# A nanobody against the regulator YhcF

The surface this nanobody covers on YhcF, a GntR-family DNA-binding transcriptional regulator, is made of helices and their flanking loops. The helices present aliphatic side chains among glutamines, and the loops carry several acidic residues.

Target sequence: MLDLDGDLPIYQQIRDQVVAAIATGELAAGDALPSTRQLGADLAINFHTVSKAYDLLRSEGLIRINRKSGAVVRRDPNSGPVEAGIVDGWRIRLRALLAEAVAHGMSEADIRSHVESESRELRTTERAPR

Starting nanobody: QVQLQESGGGLVQAGGSLRLSCKASGIISSIAFTTWYRQAPGKERELVALISSDGNTSTVDSVKGRFTISRDNVQNTVYLEMNNLKPEDTAVYYCNALILKGGEQYWGQGTQVTVSS

Folding the sequences together gives this model.
Amino acid sequence: MLDLDGDLPIYQQIRDQVVAAIATGELAAGDALPSTRQLGADLAINFHTVSKAYDLLRSEGLIRINRKSGAVVRRDPNSGPVEAGIVDGWRIRLRALLAEAVAHGMSEADIRSHVESESRELRTTERAPR
Amino acid sequence: QVQLQESGGGLVQAGGSLRLSCKASGIISSIAFTTWYRQAPGKERELVALISSDGNTSTVDSVKGRFTISRDNVQNTVYLEMNNLKPEDTAVYYCNALILKGGEQYWGQGTQVTVSS
């Protein structure tokens, strides 16, 4: 078994990549993700590591996991209003990020500028073709 | 439809350095991970390092501290900086791009790295 040592655990990287793909429209509600075994084989990692990433995504409401159909994207930016409870959880994580930025000395203006820039890059104007 | 082209391989003495390049073209915005693999004669292909589209990286223990993966988003090129090379690093190095939707993978043709003792 390969033991990958990086700055960010691989299960977190997988989770983040799925989230980014949904945000940009590369993955849409109803799209299937690779099975944990397939993605584990593709990345040459233990499939339990992929399972950990998918469990995070499921707990965050972004995918659903079915024993027969596997992992499927549950919602995307075009799936309607944010579901109840999601904003509260998101705000907790946002506060942690803001605290980190302030602790490192970022000004309010810098924080706002970066948020505007990053949000613009994630803005979905349309889905990936087909 | 992603095309990958590796370059930068060659012959180097132990202790030397090389930088491999993996230039991507086509529909590259969908790439979730770019990974360097290597395959020594008679051995199975093994993962060496990977970089996510967000820029986060992972490297295997055997090359940690010696190899660094990085990306230039302007040139759409992923690099593998290899330092303090050892004969054990001799292999064909392959670049791989993985797309999450459908689990599609694209491979380069490989570049030979030979480290003489």

Every structure and effect on binding described here comes from computation, not experiment. Numbering is sequential along each chain rather than by an antibody scheme, and residues belong to the binder unless marked as the target's. Each mutant is made from, and compared with, the best design so far, called the reference.

## CDR2, CDR1 and the target's glutamines

Should S58N, in CDR2, be considered a gain-of-binding mutant?

Result: Yes, it is predicted to gain binding. N58 keeps the hydrogen bond that serine makes to target Q13 and also reaches target L4. The longer amide may fill this edge better while remaining polar. S58N enters the reference.

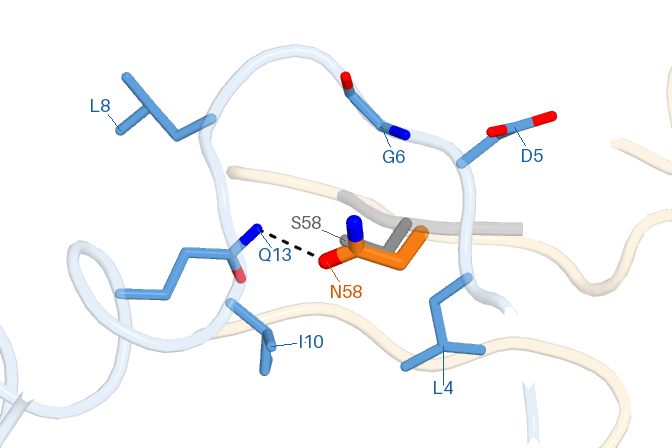
S58N near target L4, L8 and Q13, with the old side chain gray, the new one orange and target residues blue. Dashes in these pictures mark polar contacts in a single prediction; some don't hold up in repeat predictions, and the text doesn't count them.

After S52Q, in CDR2, which way does binding go?

Result: Predicted binding goes down. S52 rests against target Q17, whereas glutamine touches and hydrogen-bonds to target Q13 and Q17. Meanwhile, F33 loses its contacts with target Q13, I14 and Q17. The new hydrogen bonds apparently cannot repay that lost packing.

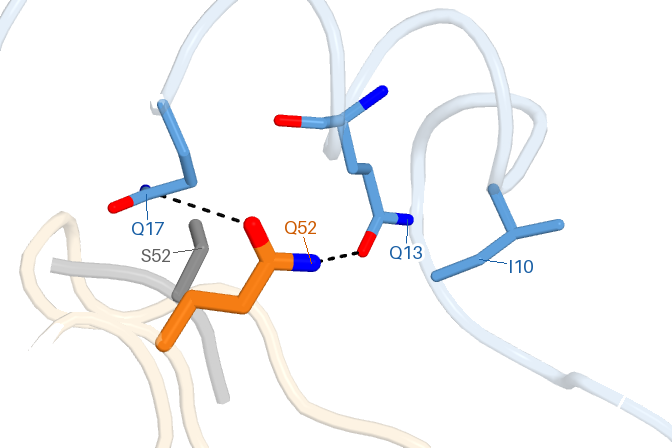
S52Q beside target I10, Q13 and Q17.

Is the CDR1 mutant F33D a stronger binder than the reference?

Result: No, it is predicted to be far weaker. The F33 ring lies against target Q13, I14, Q17 and L43, and the mutant cannot be placed reliably. Aspartate probably both removes this packing and brings charge into a partly nonpolar site.

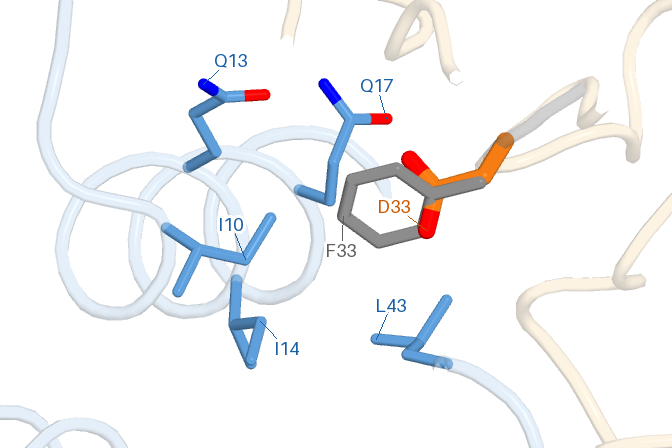
F33D overlaid on the reference pose, among target Q13, I14, Q17 and L43.

Is binding preserved, improved or reduced following S52D, in CDR2?

Result: Predicted binding is improved. D52 stays against target Q17 and adds a hydrogen bond to target Q13. Nearby, hydrogen bonds appear from the N56 backbone to target Q13, from T57 to target D7, and from N58 to the target L8 backbone, although L47 leaves target A44. Unlike glutamine, aspartate seems short enough to bond here without disturbing F33. S52D is carried forward.

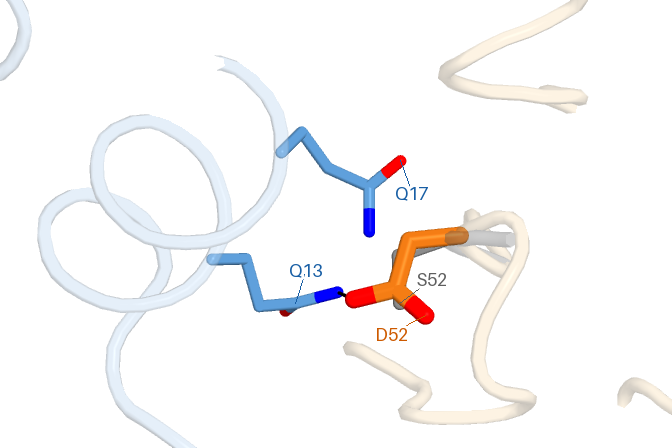
S52D beside target Q13 and Q17.

## The rim of the interface

Does Q105E, in CDR3, make a better or a worse binder?

Result: Neither; predicted binding stays comparable. Glutamate still touches target D42, but trades glutamine's hydrogen bond for an encounter between like charges. L47 regains target A44, and T57 loses its bond to target D7. The contacts do not explain why the repulsion is tolerated. The reference keeps Q105.

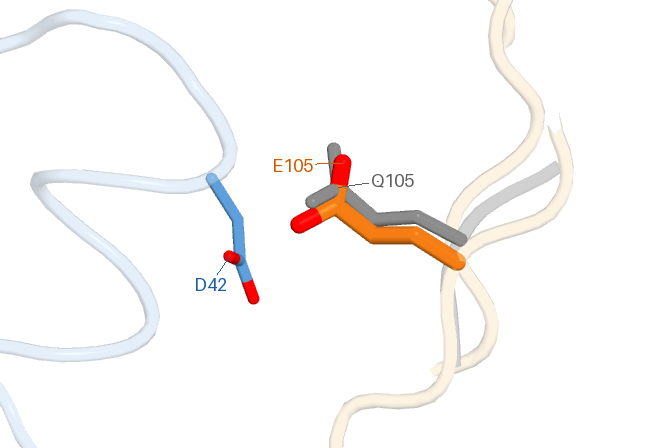
Q105E beside target D42.

Should S30R, in CDR1, count as a gain-of-binding mutant?

Result: Yes, it gains binding in the model. Serine's hydrogen bond to target E26 becomes a salt bridge, suggesting that a long, positive side chain suits this acidic loop position. S30R joins the reference.

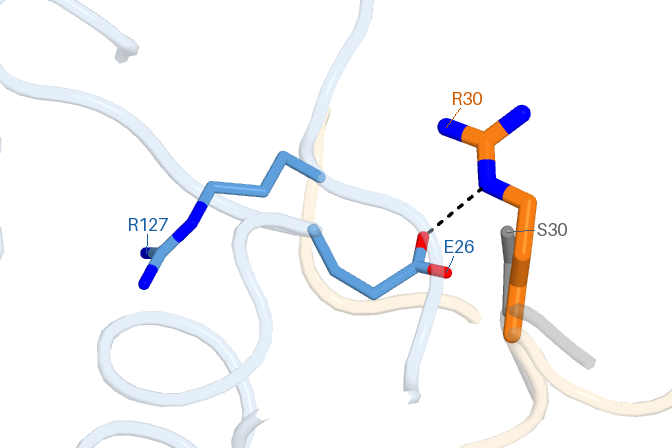
S30R near target E26 and R127.

After N56Y, in CDR2, does binding go down, go up or stay level?

Result: Predicted binding stays level. Both residues lie against target L8 and Q13 and bond to the latter through their backbone, which may make side-chain identity less important. L98 also gains contact with target D42. The reference is unchanged.

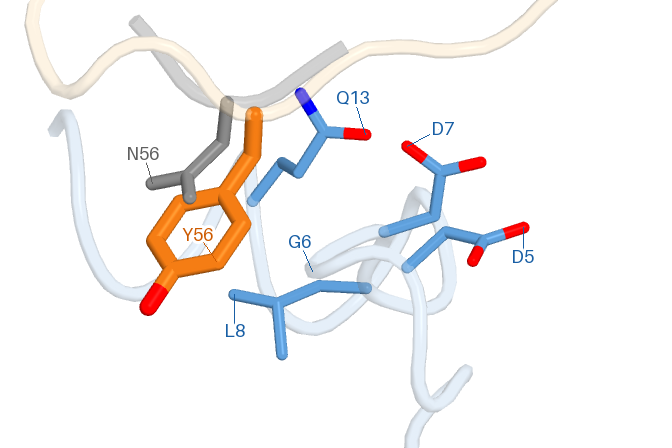
N56Y near target D7, L8 and Q13.

## Across the CDR loops

Is F33I/D52L/K101H, which alters each CDR, a stronger binder than the reference?

Result: No, it is expected to be far weaker. In the reference, F33 sits against the target's helices, D52 bonds to target Q13, and K101 touches target L27 and forms a salt bridge with target D31. The mutant has no dependable pose. Losing the ring, the hydrogen-bond acceptor or the positive charge could each contribute.

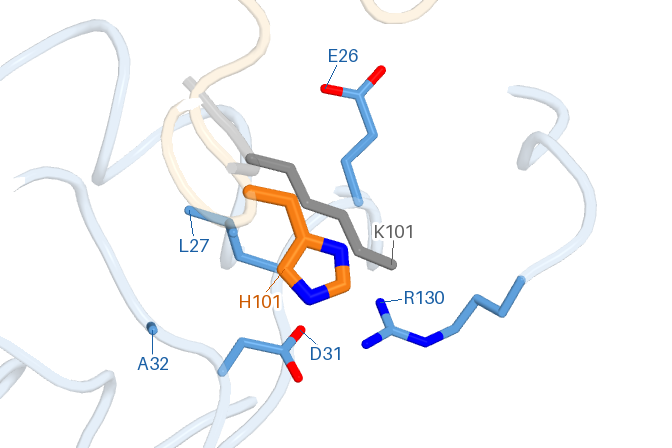
The K101H replacement near target E26, L27 and D31.

Is binding preserved, improved or reduced following D52E/G55V/T57Y, all in CDR2?

Result: Predicted binding is greatly reduced. Beforehand, D52 engages target Q13 and Q17, G55 has no lasting contact, and T57 only grazes target D7, L8 and Q13. Afterwards, the binding geometry is uncertain. Each replacement adds bulk and might crowd or reshape the loop, but none can be singled out.

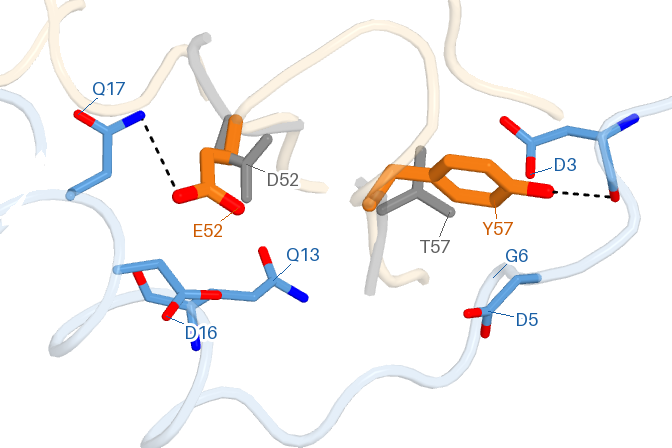
D52E and T57Y near target D5, Q13 and Q17.

Does R30P/D52S/I99T, spread over the three CDRs, make a better or a worse binder?

Result: A far worse one, by prediction. P30 touches target E26 without the salt bridge. S52 still meets target Q17, but neither it nor the N56 backbone bonds to target Q13. Position 99 has no persistent contact either way, while L98 settles against target L39 and D42. Losing previously favorable polar contacts plausibly explains the drop, though the shares are unknown.

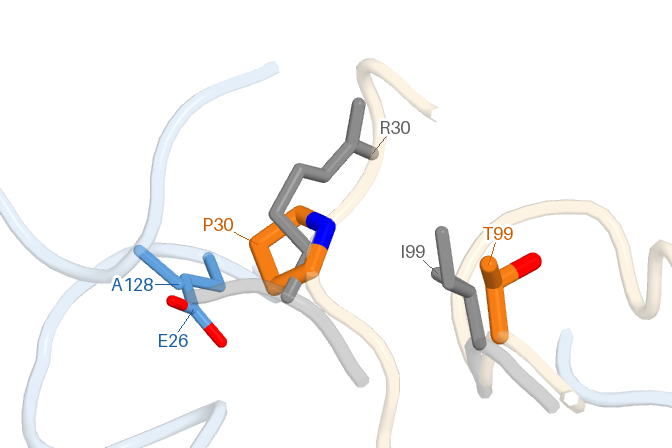
R30P and I99T near target E26 and A128.

## CDR3 side chains

Should I99V, in CDR3, be considered a gain-of-binding mutant?

Result: No, the predicted effect is neutral. Isoleucine makes no lasting target contact and valine merely brushes target E26, so this conservative trim seems to change little. The reference stands.

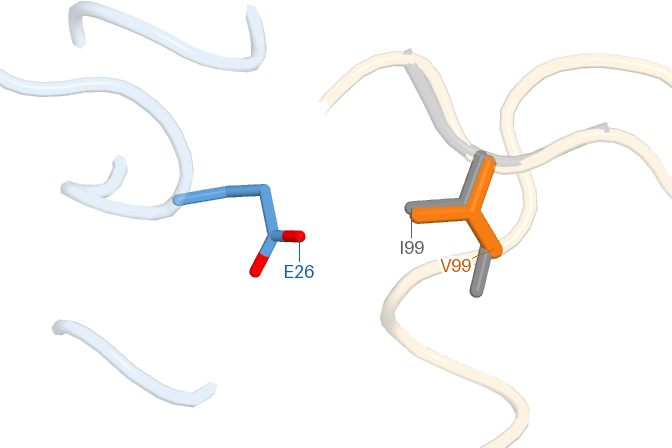
I99V near target E26.

After L100H, in CDR3, which way does binding move?

Result: Predicted binding goes down sharply. L100 nestles against target Q17 and V18, and the mutant yields no trustworthy pose. A flat, polar imidazole is probably a poor substitute for leucine against this helix.

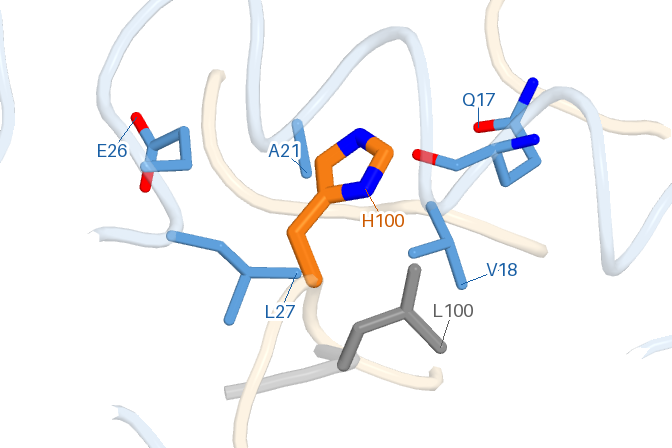
L100H overlaid on the reference pose, near target Q17, V18 and A21.

## The target's helices and chain ends

Is S53G/N56Y/I99V, spanning CDR2 and CDR3, a stronger binder than the reference?

Result: Yes, it is predicted to be stronger. G53 bonds to target Q17 through its backbone in place of serine's bond, Y56 keeps asparagine's contacts, and V99 skims target E26. The pose shifts and engages the target's tail: D54 forms a salt bridge with target R127, R71 bonds to the target R130 backbone, and N73 rests against that same residue.

N56Y and I99V are each neutral alone, but S53G is never tested alone, so the gain could reflect glycine's flexibility or the combination. All three enter the reference.

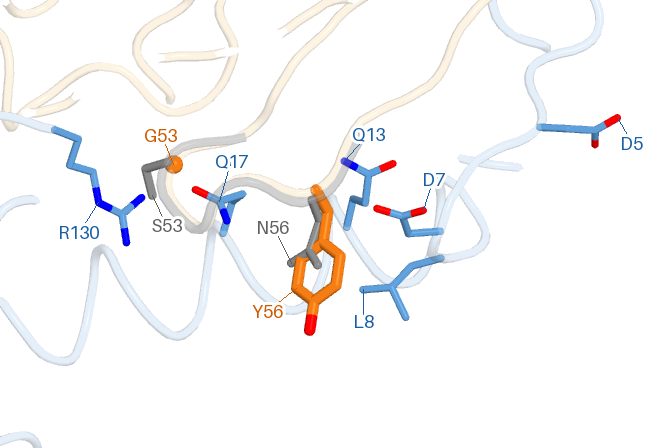
N56Y and S53G near target L8, Q13, Q17 and R130.

Is binding preserved, improved or reduced following L98N, in CDR3?

Result: Predicted binding is greatly reduced. L98 only lightly meets target L39, D42 and L43, yet the mutant cannot be positioned with confidence. Such slight contacts do not explain the size of the loss; leucine may shelter the nonpolar patch or support CDR3.

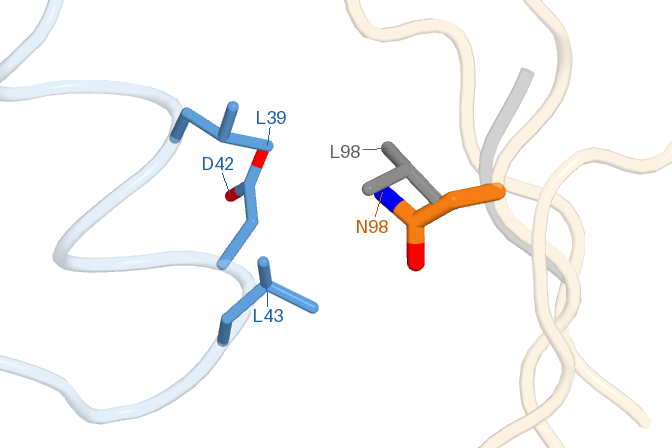
L98N overlaid on the reference pose, beside target L39, D42 and L43.

Does I28T, in CDR1, make a better or a worse binder?

Result: Neither; computed binding stays comparable. I28 lies against target P129, whereas threonine just grazes target E26. R30 exchanges its salt bridge for a hydrogen bond to target Q17 and a backbone bond to target E26. D54 and R71 lose their links to target R127 and R130. These peripheral contacts appear exchangeable. The reference keeps I28.

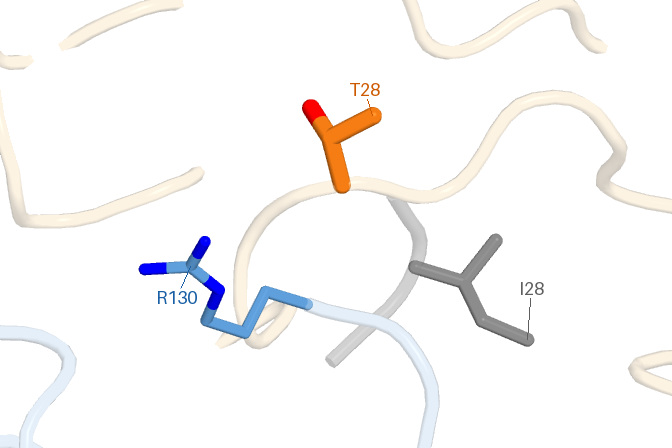
I28T near target R130, with the earlier binder overlaid on the new pose.

## What this surface wants from a binder

The best design overall carries S30R/S52D/S53G/N56Y/S58N/I99V. It is predicted to bind far better than the starting nanobody, with a confidently modelled interface.

Final nanobody: QVQLQESGGGLVQAGGSLRLSCKASGIISRIAFTTWYRQAPGKERELVALIDGDGYTNTVDSVKGRFTISRDNVQNTVYLEMNNLKPEDTAVYYCNALVLKGGEQYWGQGTQVTVSS

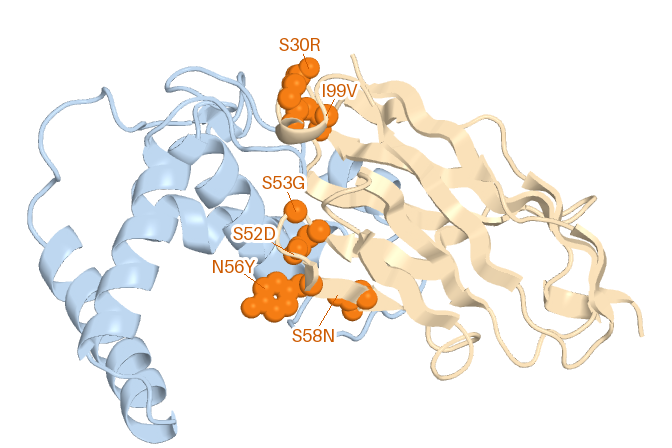
The whole final complex, with the target pale blue, the binder pale orange and side chains that differ from the start as orange spheres.

The predictions favor a hydrophobic center: phenylalanine at 33 against target I14 and L43, leucine at 100 against target V18, and leucine at 98 near target L39. Around target Q13 and Q17, they favor compact hydrogen-bonding side chains, namely D52 and N58, along with the combination of G53, Y56 and V99. At the acidic rim, they favor arginine at 30 facing target E26. K101 likewise pairs with target D31, although its own contribution is not isolated.

Positions 28, 56, 99 and 105 tolerate the single replacements tried. The predictions argue against charged or polar replacements at 33, 98 and 100, and against a longer side chain at 52, where extra hydrogen bonds can come at the expense of central packing.